Interviewer: The target is the putative HNH nuclease YajD from Clostridium: MGNRRMMECKSKNCYELTRNESGYCDLHLEEFETKEKERRKRFIERYNKENKYNKFYGSQKWKRLREYVLCRDNYLCQDCLKNNVIKEATEVHHIEKIRLAWDKRYDPDNCISLCSECHKKRDYEKR

The starting nanobody is: EVQLVESGGGVVQPGGSLRLSCAASGFTFSESNLYWYRQAAGIERELIAAILDNGQTAYVDSVKGRFTISRDNSENTMYLQMNSLRAEDTGLYYCARFNIRIWPDWLTVYVSISWGQGTLVTVSS

Structure prediction before any mutation:
């Protein structure tokens, strides 16, 4: 039983006042419905895209590839090794991000073992 | 059977030098990556130096510039030249080889480590 306050319609160049929850006046409810439909579509597309990557990183095939890559790299951070420094690897990083190269997600040549510090550094560099 | 035997440990004053040796047998030495670990009392073994089959070397920061790892493939022997020794370098030094078996589908990996018995290095005044 609450009163909704009057507010200006959100439609461009509309100055009508409305109490509608959408923030659009009655003349622009179709505009609201169209925008809401597009908002829901974008949300669903983003959710499905992120779920695909979560499923990949949780997969048994990825976990086995990750262990193979760590063993191949002797559990040493390969970026530190290039500088003749020993640092234990704790992460396996995709050289080309799988968002950009999905077909290379299981390619061991697209994987490198890194310590936490070097892994964060590569993430910051937006490869 | 893989065997690793360390030698060359002893007592030395701070700033002194020692050369450790690791005599190896039971595997193809020239194709193996080899490692030095050390263990101070009450602490887990730490990897301090590596030498790869291609001759590339690497060190932890605390020994870089003071220690030099090398190998002689004709003698199946790895070395660690330790210079500018400090009290914190005191510990038991081990050479190590990783035994890695990888099945063709990479779904199964077996890893174990072969260790020597260790050689004691004591740095004290």

Designer: All structures and binding effects described here are computed predictions, not measurements.

Interviewer: Numbering each chain sequentially, what does W103S in the binder's CDR3 do?

Designer: Predicted affinity decreases. Trp103 has no lasting contact with the target, yet with serine the binding pose becomes uncertain. The contacts don't explain this, though the large ring may help shape the loop. The starting design remains the current lead.

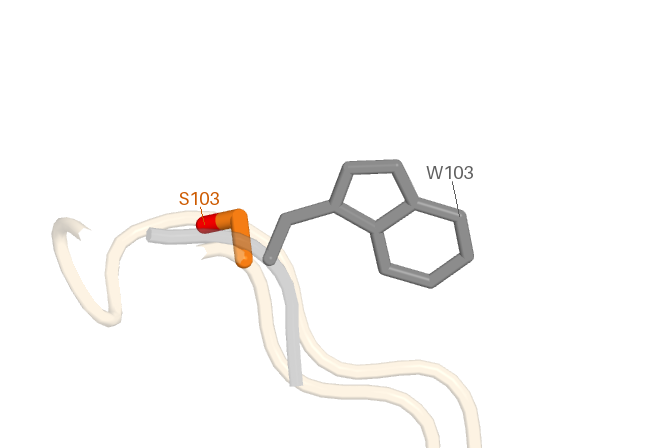
W103S, with the old side chain gray and the new one orange; target residues, blue in close-ups, are too distant to appear. These views use one predicted model apiece and draw its polar contacts as dashes; the text goes by what most predictions agree on, which may be fewer bonds.

Interviewer: And I100R, also in CDR3?

Designer: It is predicted to boost binding and becomes the current lead. Ile100 rests against the target's Cys71. Arginine keeps that contact and adds hydrogen bonds to the target's Cys71 backbone and Asn74. Its long stem and polar tip seem to suit this site, although the binder's Tyr35 stops packing against Asn74.

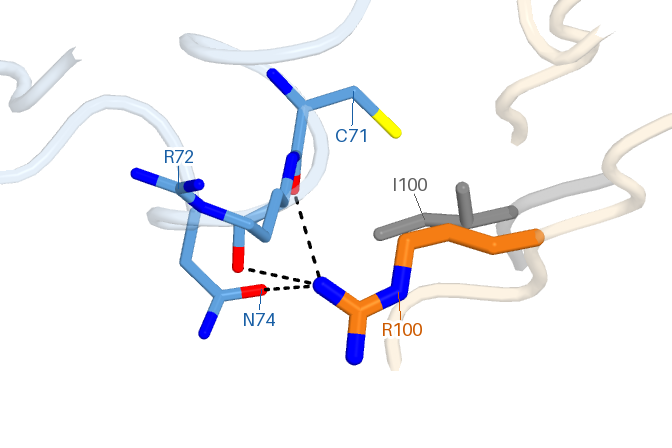
I100R beside target residues Cys71, Arg72 and Asn74.

Interviewer: How does L52V in CDR2 fare?

Designer: It underperforms in silico, so leucine stays. Leu52 only grazes the target's Leu81, while valine packs against it, so the contacts don't account for the loss. Branching close to the backbone may fit poorly here.

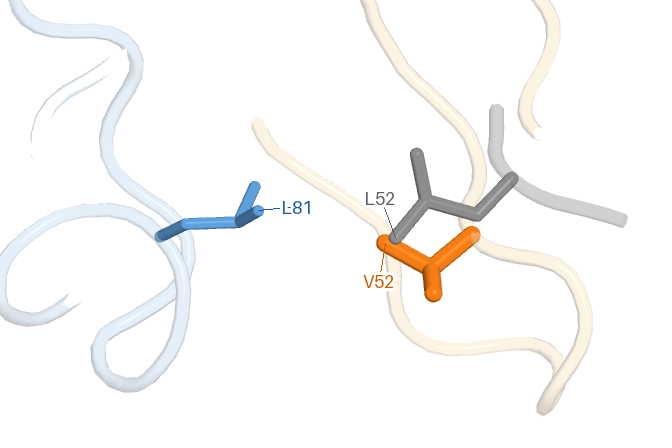
L52V with the target's Leu81.

Interviewer: What about Q56I in the same loop?

Designer: It is predicted to be neutral and is not kept. Gln56 hydrogen-bonds to the backbone of the target's Leu81. Isoleucine cannot, and only brushes Leu81 and nearby Asn84, while the binder's Ala58 loses its packing with target Ile86. The glutamine's bond appears dispensable.

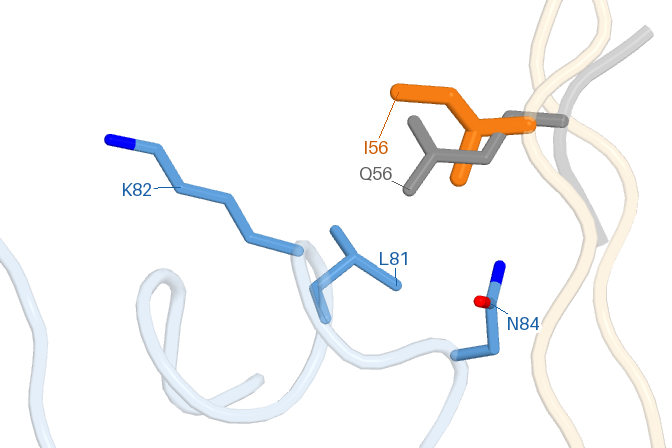
Q56I near target residues Leu81, Lys82 and Asn84.

Interviewer: What happens with A50S, also in CDR2?

Designer: Predicted affinity decreases sharply, and alanine stays. Ala50 lies in light contact with the target's Ile86, and the serine mutant has no reliable pose. A hydroxyl may be costly beside that hydrophobic side chain.

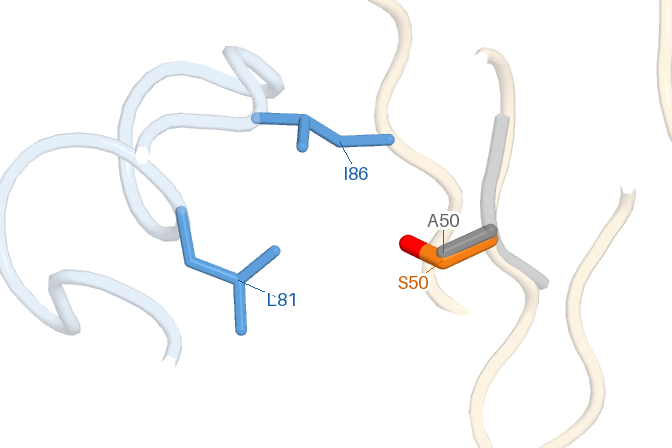
A50S with target residues Leu81 and Ile86.

Interviewer: And E31S in CDR1?

Designer: Predicted binding is essentially unchanged, so the current lead stands. Neither glutamate nor serine makes a persistent target contact, which probably explains why removing the charge matters little.

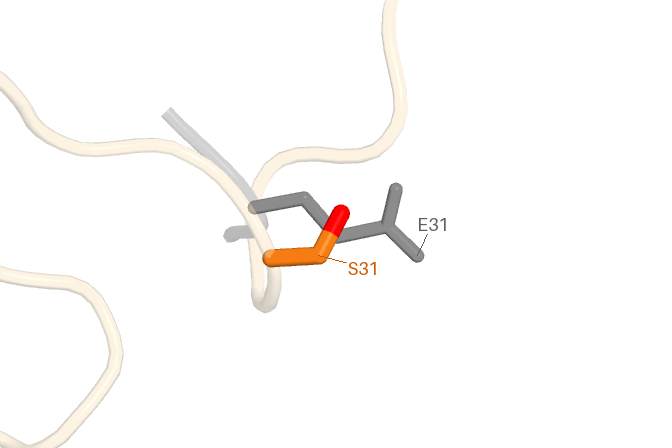
E31S, with no target residue near enough to show.

Interviewer: Back in CDR3, what does V111A do?

Designer: This mutant outperforms the current lead in silico and replaces it. Val111 packs against the target's Cys71, whereas alanine only skims Cys71 and Tyr75. Elsewhere, binder Leu52 and Gln56 now pack against target Leu81, and binder Phe98 against Tyr75, though binder Tyr35 loses its hydrogen bond to target Asn74. The smaller side chain may let the surrounding surfaces settle closer together.

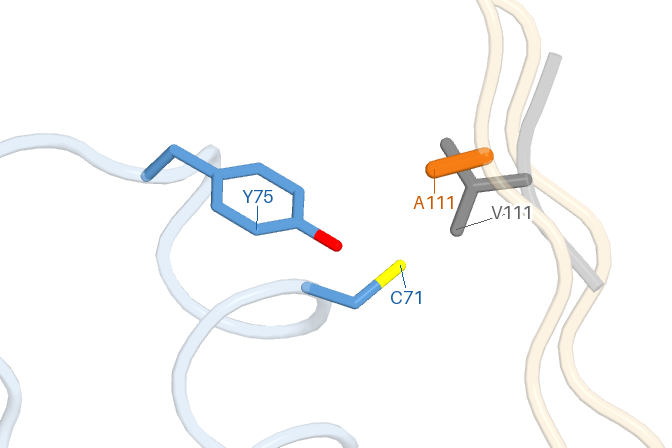
V111A beside target residues Cys71 and Tyr75.

Interviewer: How about A58L in CDR2?

Designer: It is predicted to be strongly deleterious and is dropped. Ala58 nestles against the target's Asn84 and Ile86, and with leucine the binder cannot be placed with confidence. There is probably too little room for a larger side chain.

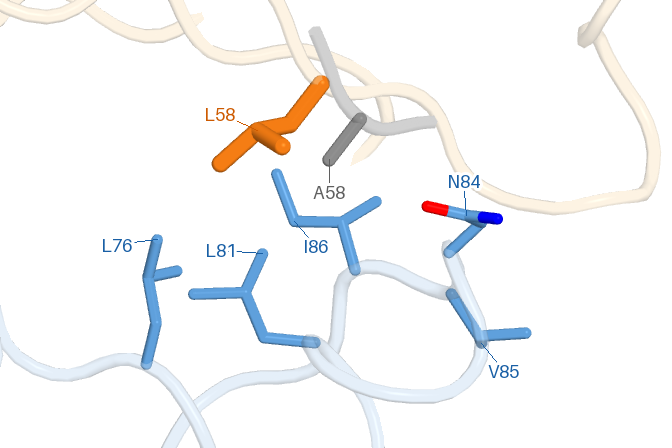
A58L among target residues Leu76, Leu81, Asn84, Val85 and Ile86.

Interviewer: And T57L, next door?

Designer: Predicted affinity increases, so this change joins I100R+V111A in the current lead. Threonine and leucine both make only glancing contact with the target's Asn84, and binder Gln56 stops packing against target Leu81. The contacts leave the gain unexplained.

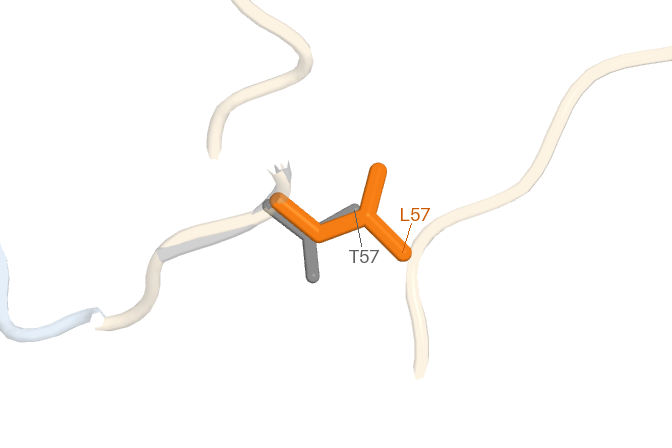
T57L, with no target residue within drawing range.

Interviewer: What does A58Q do in that background?

Designer: It is predicted to diminish binding greatly, so Ala58 stays. Alanine's fit against the target's Asn84 and Ile86 gives way to an uncertain pose. Polar glutamine fares as poorly as nonpolar leucine, which points to size as the problem.

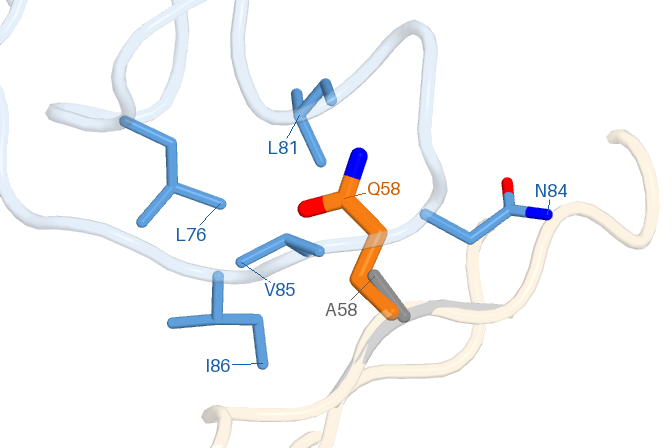
A58Q laid onto the earlier design's pose, with target residues Leu76, Leu81, Asn84, Val85 and Ile86.

Interviewer: What about R100I, restoring the starting residue in CDR3?

Designer: The mutant underperforms by a wide margin in silico, and arginine is retained. Isoleucine still packs against the target's Cys71, but the hydrogen bonds to target Asn74 and the Cys71 and Arg72 backbones disappear. New packing of binder Gln56 with target Leu81, and binder Trp106 with target Leu65, does not compensate. That supports the polar tip as the source of arginine's advantage.

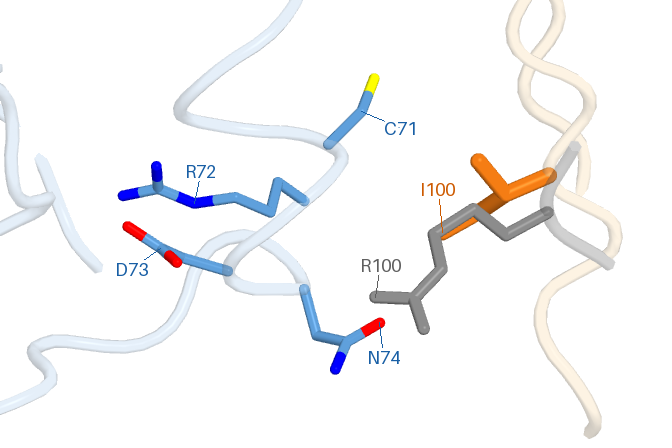
R100I with target residues Cys71, Arg72, Asp73 and Asn74.

Interviewer: And W103Y in the same loop?

Designer: The predicted effect is neutral, so tryptophan remains. Trp103 has no stable target contact, while tyrosine lightly touches the target's Tyr68, and binder Val109 gains packing with target Glu67. Since tyrosine is tolerated and serine is not, a bulky or aromatic residue may support the loop.

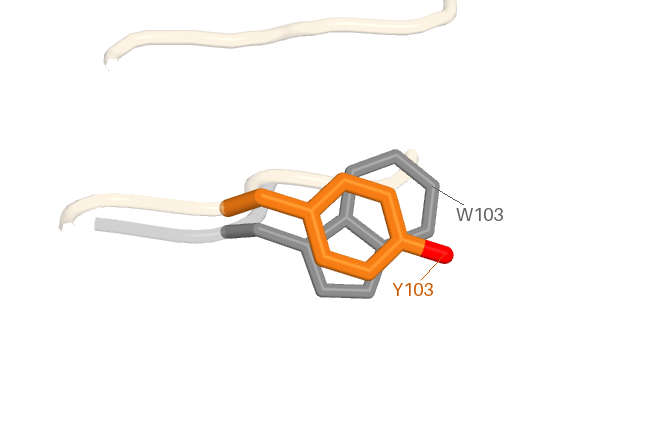
W103Y, with no target residue close enough to be drawn.

Interviewer: How does A111I, further along CDR3, compare?

Designer: Predicted affinity decreases steeply, and alanine is kept. Isoleucine turns light contact with the target's Cys71 and Tyr75 into full packing, and binder Gln56 again packs against target Leu81. Yet both valine and isoleucine trail alanine, suggesting that branched bulk here hinders the overall fit despite adding contact.

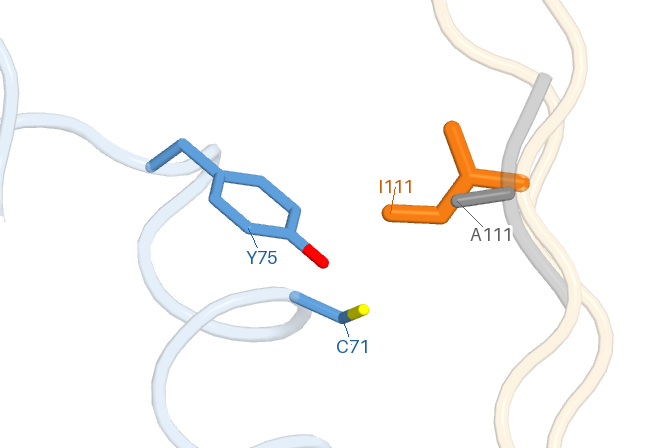
A111I next to target residues Cys71 and Tyr75.

Interviewer: What about A58T in CDR2?

Designer: It is predicted to be highly deleterious and is not carried forward. Where alanine sits against the target's Asn84 and Ile86, threonine leaves no dependable pose. Even this modest enlargement seems too much.

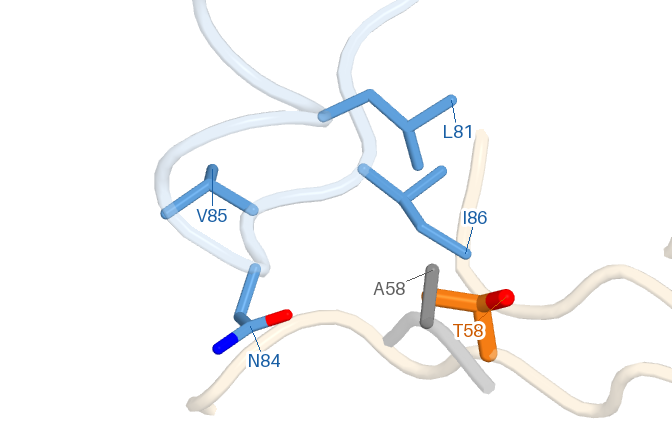
A58T with target residues Leu81, Asn84, Val85 and Ile86.

Interviewer: And T108Q in CDR3?

Designer: It performs about the same in silico, leaving the current lead in place. Both side chains merely brush the target's Tyr68, so the position looks peripheral.

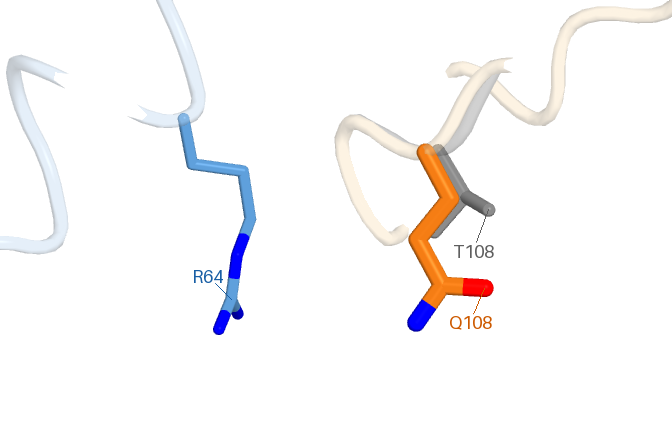
T108Q with the target's Arg64.

Interviewer: What does L52T in CDR2 do?

Designer: It is predicted to diminish binding severely, so Leu52 stays. Leucine packs against the target's Leu81 in the current lead, while the threonine mutant's pose is unresolved. Like valine, threonine is shorter and branches near the backbone, and its hydroxyl may be an added liability beside a hydrophobic partner.

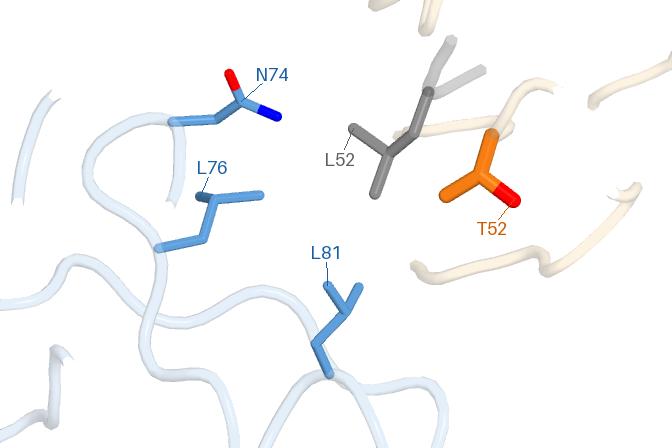
L52T near target residues Asn74, Leu76 and Leu81.

Interviewer: How about Y59R, also in CDR2?

Designer: It underperforms badly in silico, and tyrosine is retained. Either residue forms backbone hydrogen bonds with the backbone of the target's Asn84 and Ile86. With arginine, binder Lys64 loses its hydrogen bond to the target's Asn83 backbone. Meanwhile binder Tyr35 bonds to the target's Asn74 backbone, and binder Leu47 and Asp61 pack against target Glu88 and Val85, respectively. The lost bond may contribute, but these shifts don't clearly explain so large a drop.

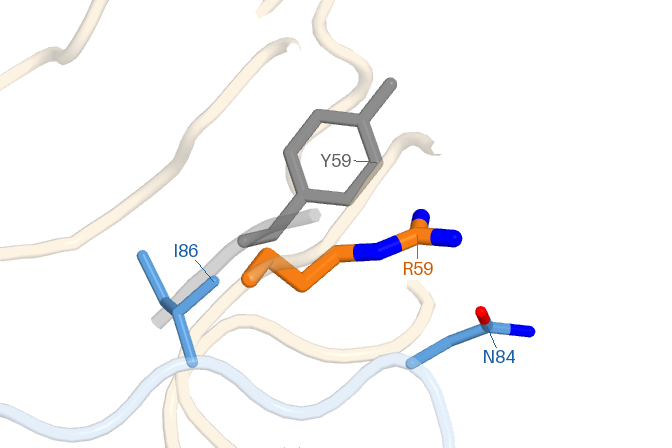
Y59R beside target residues Asn84 and Ile86.

Interviewer: Which design is best overall?

Designer: T57L+I100R+V111A, which far outperforms the start in silico, though its predicted interface is only moderately confident. Its sequence is: EVQLVESGGGVVQPGGSLRLSCAASGFTFSESNLYWYRQAAGIERELIAAILDNGQLAYVDSVKGRFTISRDNSENTMYLQMNSLRAEDTGLYYCARFNRRIWPDWLTVYASISWGQGTLVTVSS

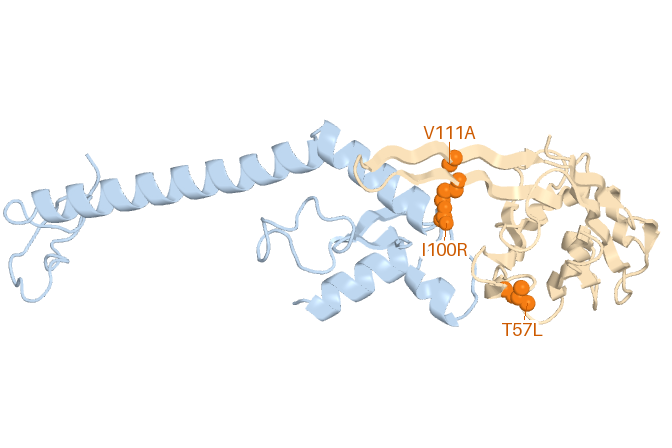
The whole final complex, with the target pale blue, the binder pale orange and side chains that differ from the start as orange spheres.

Interviewer: So what does this target want from a binder?

Designer: The predictions favor a fit across two patches. Around the target's Tyr68, Cys71 and Asn74, they favor arginine at binder position 100, where it can both pack and donate hydrogen bonds. Hydrophobic CDR3 residues accompany it: Phe98 meets target Asn74 and Tyr75, and Ile102, Leu107 and Val109 gather around Tyr68. Binder position 111 does best with a small alanine, and 103 with an aromatic ring.

Along the target's stretch from Leu81 to Ile86, the predictions favor a binder with alanine at 50 and 58, leucine at 52 and 57, and tyrosine at 59, whose backbone pairs with the target's. The binder's framework adds Leu47 and Val60 against Ile86, and Lys64 at the backbone of target Asn83.

They disfavor extra bulk at binder positions 58 and 111, serine at 50 or 103, short branched residues at 52, isoleucine at 100 and arginine at 59. More contact at a single position does not by itself mean higher predicted affinity.